# Side-chain swaps in a minibinder for L-aspartate-beta-decarboxylase

The target is L-aspartate-beta-decarboxylase from Pseudomonadota.

Target sequence: MDLEDNYKEACKRIIRERFNTLYENMGITVEEDKDRVDYYTLLELDTLGGKLYGDEFVEWFKASNKGKDFLFRLAHETGVILLPGKGFDVVHASVRVSLANLTHHEYELIGRETRRVLDEYFQEFMAQ

Starting binder sequence: SLDRPLEPGPDRGEIPLPNGNTIILAGIADPASRAEMRRTVREIIRRFPDVADAKRRALALLQ

A model of the two together, with the target as the first chain:
């Protein structure tokens, strides 16, 4: 294994660690992909809501059209600014997180703040 | 350490808000994403006058 291969493996390890840090701090288990080379992860809000709170919450979340506001609520309440989900083909509300350019602590923070805002939507669901 | 090989670049902004929040500009690693982040920050500025000054500073960092 030459130096270029070692560097590529170190980068893959770091990307996987950032991915795990982000999702662990949201309290979400995601199947690990050892070949992950994408410098982004897509947070599908309906999928995350289903994993965290179940199908009734997801139906409410869609019907209330909360997904389109999530990015802006997160930015306003927490100062974390994420990108909108990519592409016309993303039918459900989603946001993107770069895994290429932040520190470990910042992925912990993004995970916690993302979960906190999702939990606020869940409390609104429960209060209805 | 493990958090050094992909060092944060100059296209990241941390702008404290008066309420103690910190702005983290995730996802600005490439030119297309940087342009999309600028559009997103402009929309945040439009929607939330109470944080607009902090977000204008963030927008300036995304040039």
């Amino acid at each position: 294994m030459d130096l270029e291969d070692n560097y590529k493996e170190a980068c893959k390890r770091i990307i996987r660690e950032r991915f795990n840090t982000l999702y662990e701090n949201m309290g979400i288990t995601v199947e690990e992909d050892k070949d992950r080379v994408d410098y982004y992860t897509l947070l599908e809000l309906d999928t995350l809501g289903g994993k965290l709170y179940g199908d009734e919450f997801v139906e409410w979340f869609k019907a209330s059209n909360k997904g389109k506001d999530f990015l802006f609520r997160l930015a306003h309440e927490t100062g974390v600014i994420l990108l909108p989900g990519k592409g016309f083909d993303v039918v459900h509300a989603s946001v993107r997180v770069s895994l290429a350019n932040l520190t470990h602590h910042e992925y912990e923070l993004i995970g916690r703040e993302t979960r906190r805002v999702l939990d606020e939507y869940f409390q609104e669901f429960m209060a209805q | 350490s493990l958090d050094r090989p992909l060092e944060p670049g100059p296209d990241r902004g941390e702008i404290p808000l008066p309420n103690g929040n910190t702005i983290i500009l995730a996802g600005i690693a490439d030119p297309a994403s940087r342009a999309e982040m600028r559009r997103t920050v402009r929309e945040i500025i439009r929607r939330f006058p109470d944080v607009a000054d902090a977000k204008r500073r963030a927008l300036a960092l995304l040039q």

Every structure and binding outcome here comes from computation, not from experiment.

## 1. A26Y

What happens when the binder's loop residue A26 becomes tyrosine?

The mutant scores below the starting design. A26 forms a backbone hydrogen bond with the target's I81. Tyrosine gives this up to lie against the target's L82, V97, S98 and L102 and bond to the R96 backbone. The binder's I24 also loses its backbone bond to I81, so the bulky ring probably disrupts the pairing of the two chains.

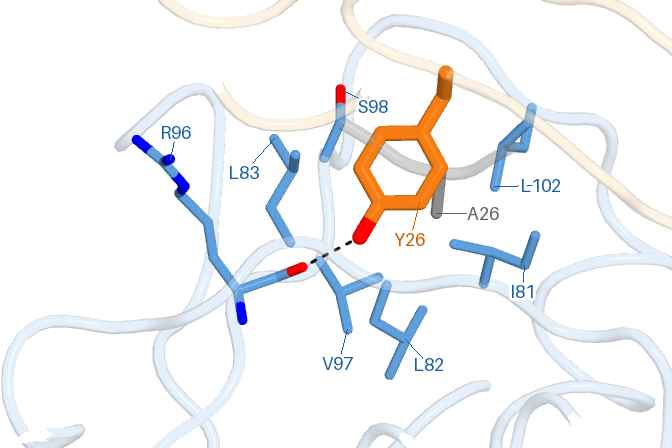
A26Y near the target's I81, L82 and R96, with the old side chain gray, the new one orange and target residues blue. Throughout, dashed lines are the polar contacts of just the one model drawn; the text counts only contacts that most of the models share.

## 2. I44L

Can leucine stand in for I44 in the binder's first helix?

This swap scores below the starting design. Both isomers touch the target's F72, A75 and I81, so the contacts do not explain the drop. Isoleucine branches closer to the backbone and may fit this greasy surface more snugly.

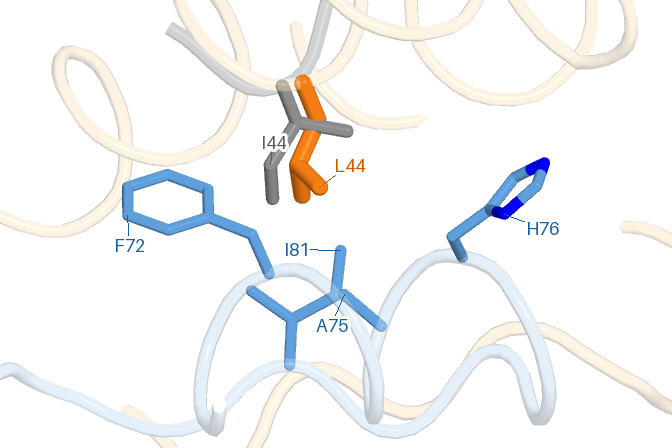
I44L beside the target's F72, A75, H76 and I81.

## 3. L6M

How does methionine fare at the binder's loop position 6?

It scores level with the starting design, which stays in place. Like leucine, it rests on the target's C11, I15 and Y39 and keeps a backbone bond to R18. It also reaches the target's A100, to no clear benefit. Either nonpolar chain appears to suit this patch.

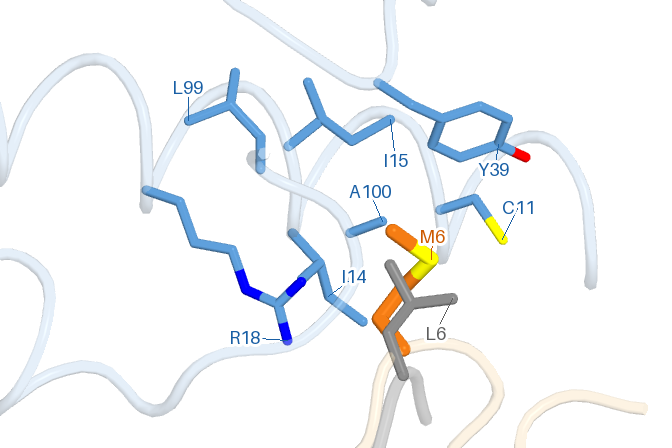
L6M among the target's C11, I15, R18, Y39 and A100.

## 4. E43F

What does phenylalanine do in place of E43 in the binder's first helix?

The mutant scores far below the starting design. Glutamate lies against the target's F72, but with phenylalanine the complex has no reliable predicted arrangement. Two aromatic rings can stack well, yet nothing here supports such a pairing, and the cause of the drop is uncertain.

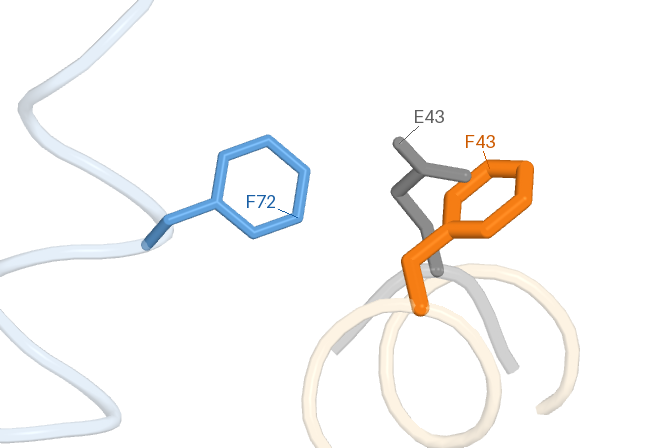
E43F next to the target's F72.

## 5. F48W

How does the binder respond to tryptophan at position 48, in the loop between its helices?

It scores far below the starting design. F48 nestles against the target's F72 and H76, whereas the tryptophan mutant cannot be placed with confidence. The double ring may be too large for a spot that fits a single one.

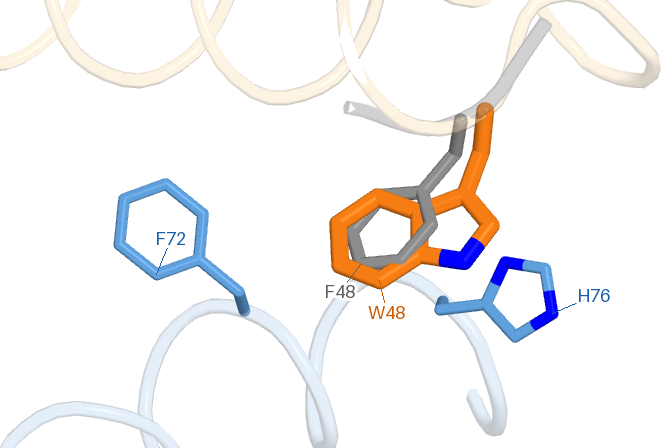
F48W with the target's F72 and H76.

## 6. I24Q

What follows from putting glutamine at the binder's loop position 24?

The result scores far below the starting design. I24 pairs its backbone with the target's G79 and I81, while its side chain meets L102, E106, L109 and I110. The mutant gives no trustworthy model of the complex. A long, flexible amide may sit poorly where a compact, branched residue fits.

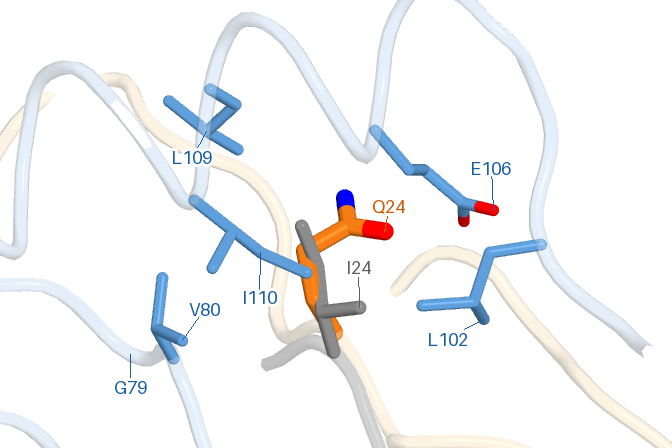
I24Q near the target's G79, L102, E106, L109 and I110.

## 7. E43L

What about leucine at the binder's position 43?

This mutant scores below the starting design. Leucine touches the target's F72 just as glutamate does, and the binder's P5 gains the target's Y7, so the contacts offer no explanation. With both hydrophobic replacements falling behind, glutamate's charge or its ease in water may matter here.

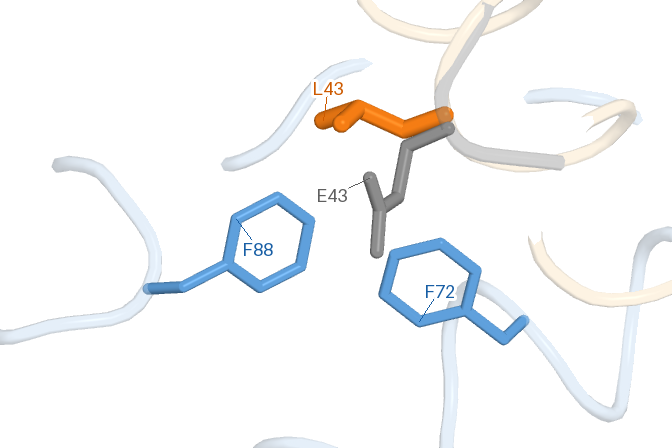
E43L beside the target's F72 and F88.

## 8. I28P

What is the effect of proline at the binder's loop position 28?

It scores above the starting design and becomes the best design so far. I28 only grazes the target's N101, whereas proline settles against S98. The binder's L2 and D3 gain contacts with the target's E17, R18 and H104, and its E14 no longer sits near the like-charged target E106, though its R12 loses some packing. Proline restricts the backbone and may hold the loop in a favorable shape.

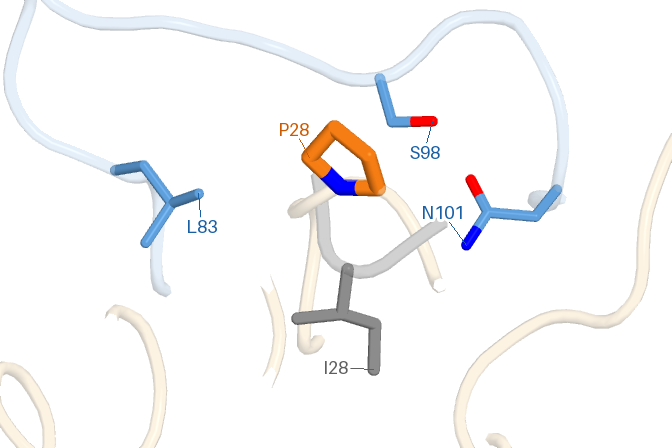
I28P near the target's L83, S98 and N101.

## 9. K55E

With P28 in place, what does reversing the charge of K55 in the binder's second helix do?

The mutant scores far above the best design so far, and the swap is carried forward. Lysine bonds to the backbone of the target's A75 and leans on I81, while glutamate hardly reaches either. The binder's I23 gains contact with I81, and its I24 loses the target's I110. These changes do not readily explain so large a gain, though removing a positive charge from beside a nonpolar patch may help.

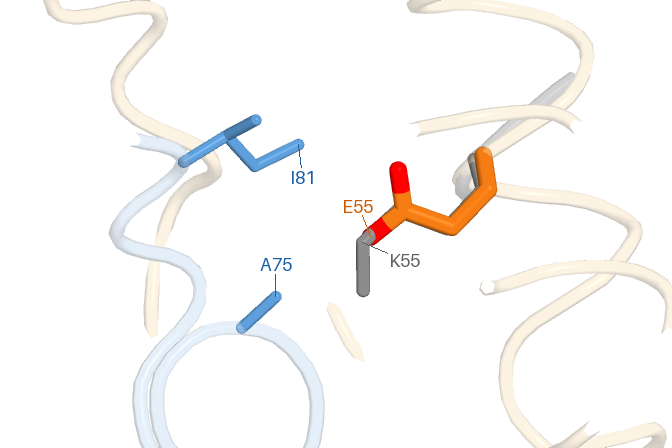
K55E by the target's A75 and I81.

## 10. R39E

How does a charge reversal play out at R39 in the binder's first helix?

It scores about even with the best design so far and is not kept. Neither arginine nor glutamate makes lasting contact with the target, which probably explains why the sign of the charge matters little.

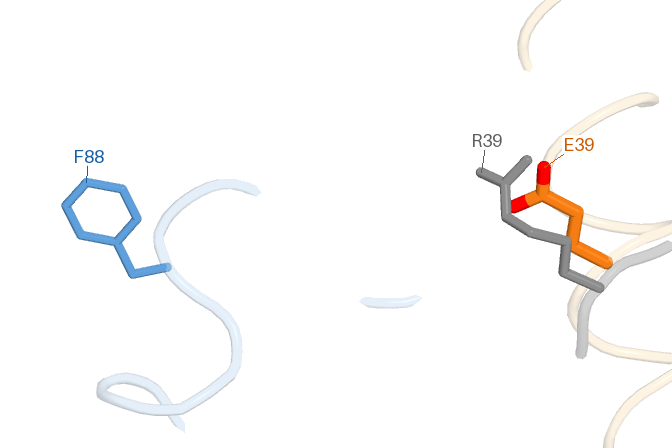
R39E with the target's F88.

## 11. N21M

What changes when the binder's loop residue N21 becomes methionine?

The mutant scores on a par with the best design so far, which stands. Asparagine touches the target's T78 and hydrogen-bonds to its backbone. Methionine cannot make that side-chain bond, but it stays on T78 and extends to the target's E113. The loss and gain may cancel.

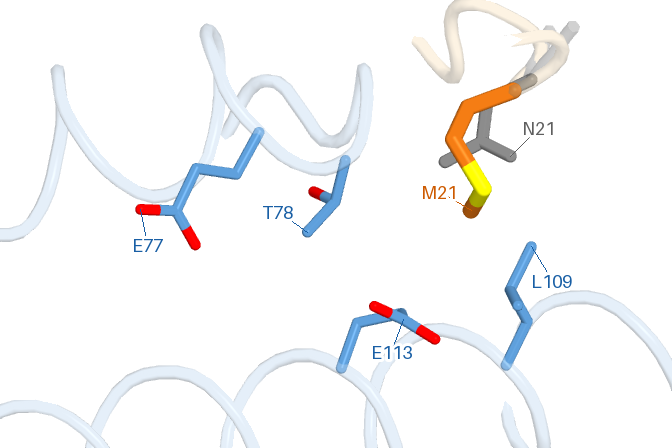
N21M near the target's T78 and E113.

## 12. D50N

How does asparagine compare with D50 in the binder's second helix?

It scores below the best design so far. Aspartate hydrogen-bonds to the target's H76, while asparagine makes no persistent contact. The two are nearly the same size, which suggests that the charged carboxylate is the better partner for this histidine.

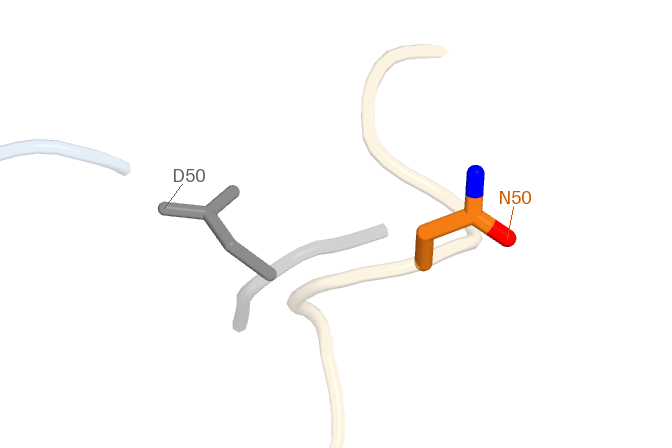
D50N, with the old binder overlaid on the new pose and no target residue near enough to draw.

## 13. N21R

Where does arginine at the binder's position 21 leave the design?

It scores about the same as the best design so far and is set aside. Arginine keeps contact with the target's T78, trading the hydrogen bond there for a salt bridge to E113. It also approaches the target's positive R116, and repulsion may offset the attraction.

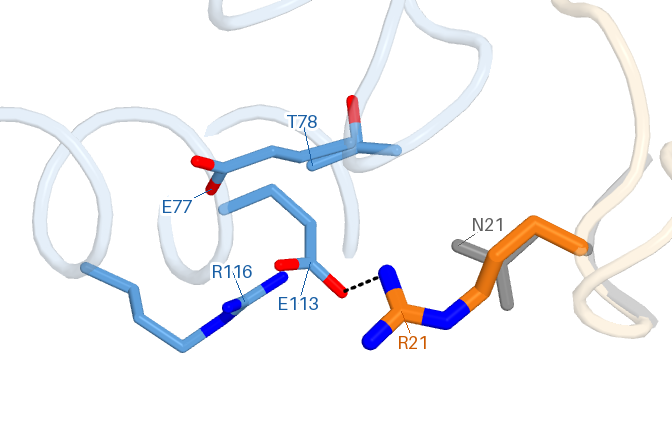
N21R among the target's T78, E113 and R116.

## 14. L25N

What comes of swapping the binder's loop residue L25 for asparagine?

This mutant scores far below the best design so far. Leucine rests on the target's I81. With asparagine the binder shifts: N25 pairs its backbone with I81, bonds to the target's S98 and N101, and touches L82, V97 and L102. The binder's I23 takes up backbone pairing, while its N19 and N21 let go of the target's E77 and T78. Leucine's hydrophobic contact probably keeps the loop aligned, and the new bonds do not make up for its loss.

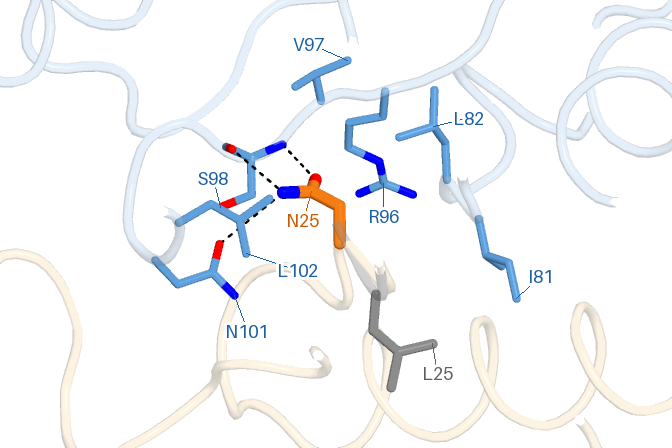
L25N near the target's I81, L82, S98, N101 and L102.

## 15. G9T

What does threonine bring to the binder's loop position 9?

The mutant scores level with the best design so far, so glycine stays. Both residues merely brush the target's N101. There seems to be room for a small side chain, but little for it to grip.

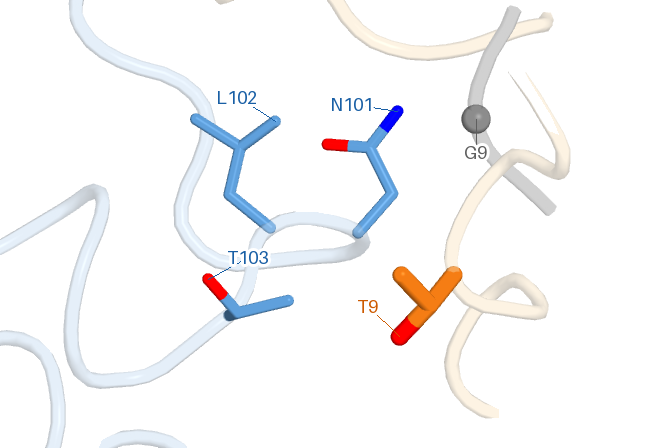
G9T by the target's N101, L102 and T103, with the old binder overlaid on the new pose.

## 16. I24T

How does threonine perform at the binder's position 24?

It scores about even with the best design so far and is not adopted. The backbone bonds to the target's G79 and I81 survive, as does contact with V80, while the side chain exchanges L102 and L109 for E106. Threonine is polar like glutamine but branched like isoleucine, so shape may count for more than greasiness here, although glutamine was tested in an earlier design.

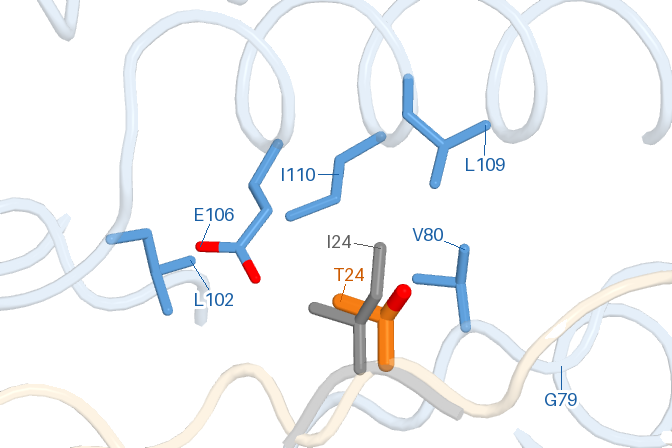
I24T among the target's G79, V80, L102, E106 and L109.

## 17. E7P

What does proline do at the binder's loop position 7?

The mutant scores on a par with the best design so far, which is retained. E7 lies against the target's Y39 and A100 and shares a backbone bond with A100. Proline, which has no backbone NH, loses these and only skims the target's N101. The contacts do not explain why this costs so little.

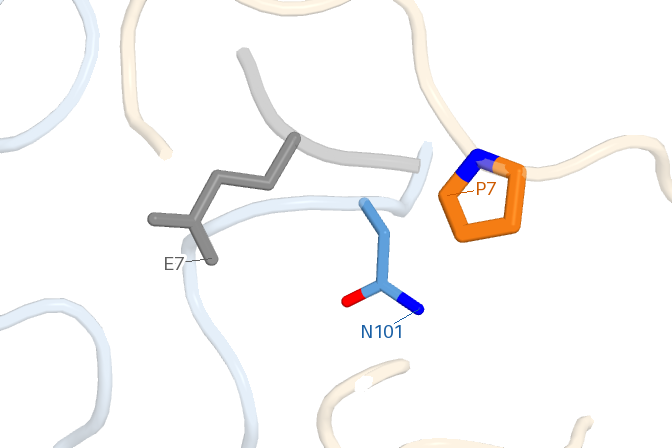
E7P near the target's N101, with the old binder overlaid on the new pose.

## 18. F48Q

How does glutamine fare at the binder's position 48?

It scores below the best design so far. Glutamine touches and hydrogen-bonds to the target's H76 but loses phenylalanine's contact with F72, and the binder's D50 loses its own bond to H76. Together with the tryptophan result, this suggests that a single aromatic ring best spans the two target residues.

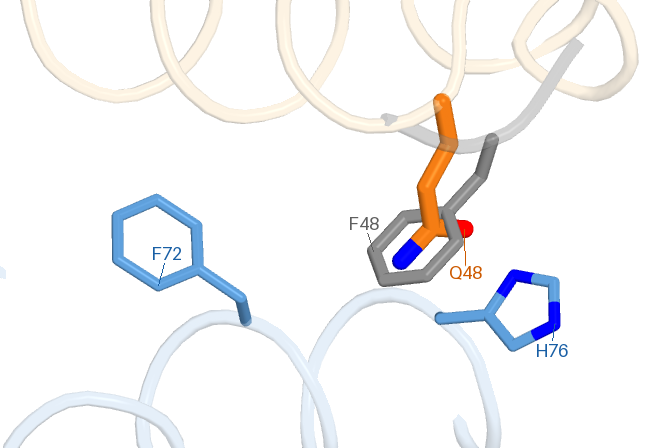
F48Q beside the target's F72 and H76.

## What the target wants

The best design overall carries I28P and K55E. It scores far above the starting design, and its interface is predicted with confidence.

Final binder sequence: SLDRPLEPGPDRGEIPLPNGNTIILAGPADPASRAEMRRTVREIIRRFPDVADAERRALALLQ

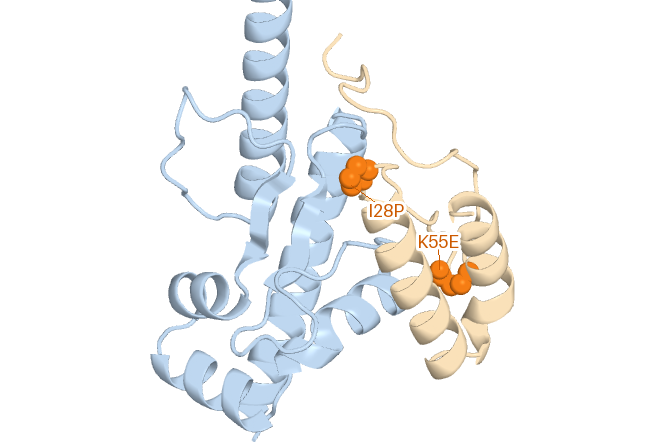
The final complex, with the target pale blue, the binder pale orange and the side chains at positions 28 and 55 as orange spheres.

The predictions favor a binder loop that pairs its backbone with the target's G79 and I81. That loop does best with a compact, branched isoleucine or threonine at 24, leucine at 25, a small alanine at 26 and proline at 28. Nearer the binder's N-terminus, leucine or methionine at 6 covers the target's C11, I15 and Y39.

Along the target's F72, A75 and H76, the models prefer glutamate at binder position 43, isoleucine at 44, phenylalanine at 48 and aspartate at 50. At 55 they strongly favor glutamate over lysine, despite its scant contact. Binder positions 7, 9, 21 and 39 tolerate the swaps tried, without gain.

The predictions argue against bulk at binder positions 26 and 48, amide side chains at 24, 25, 48 and 50, hydrophobic replacements at 43, and leucine at 44. Above all, they favor keeping the loop aligned along the target's I81 over adding contacts that pull it out of place.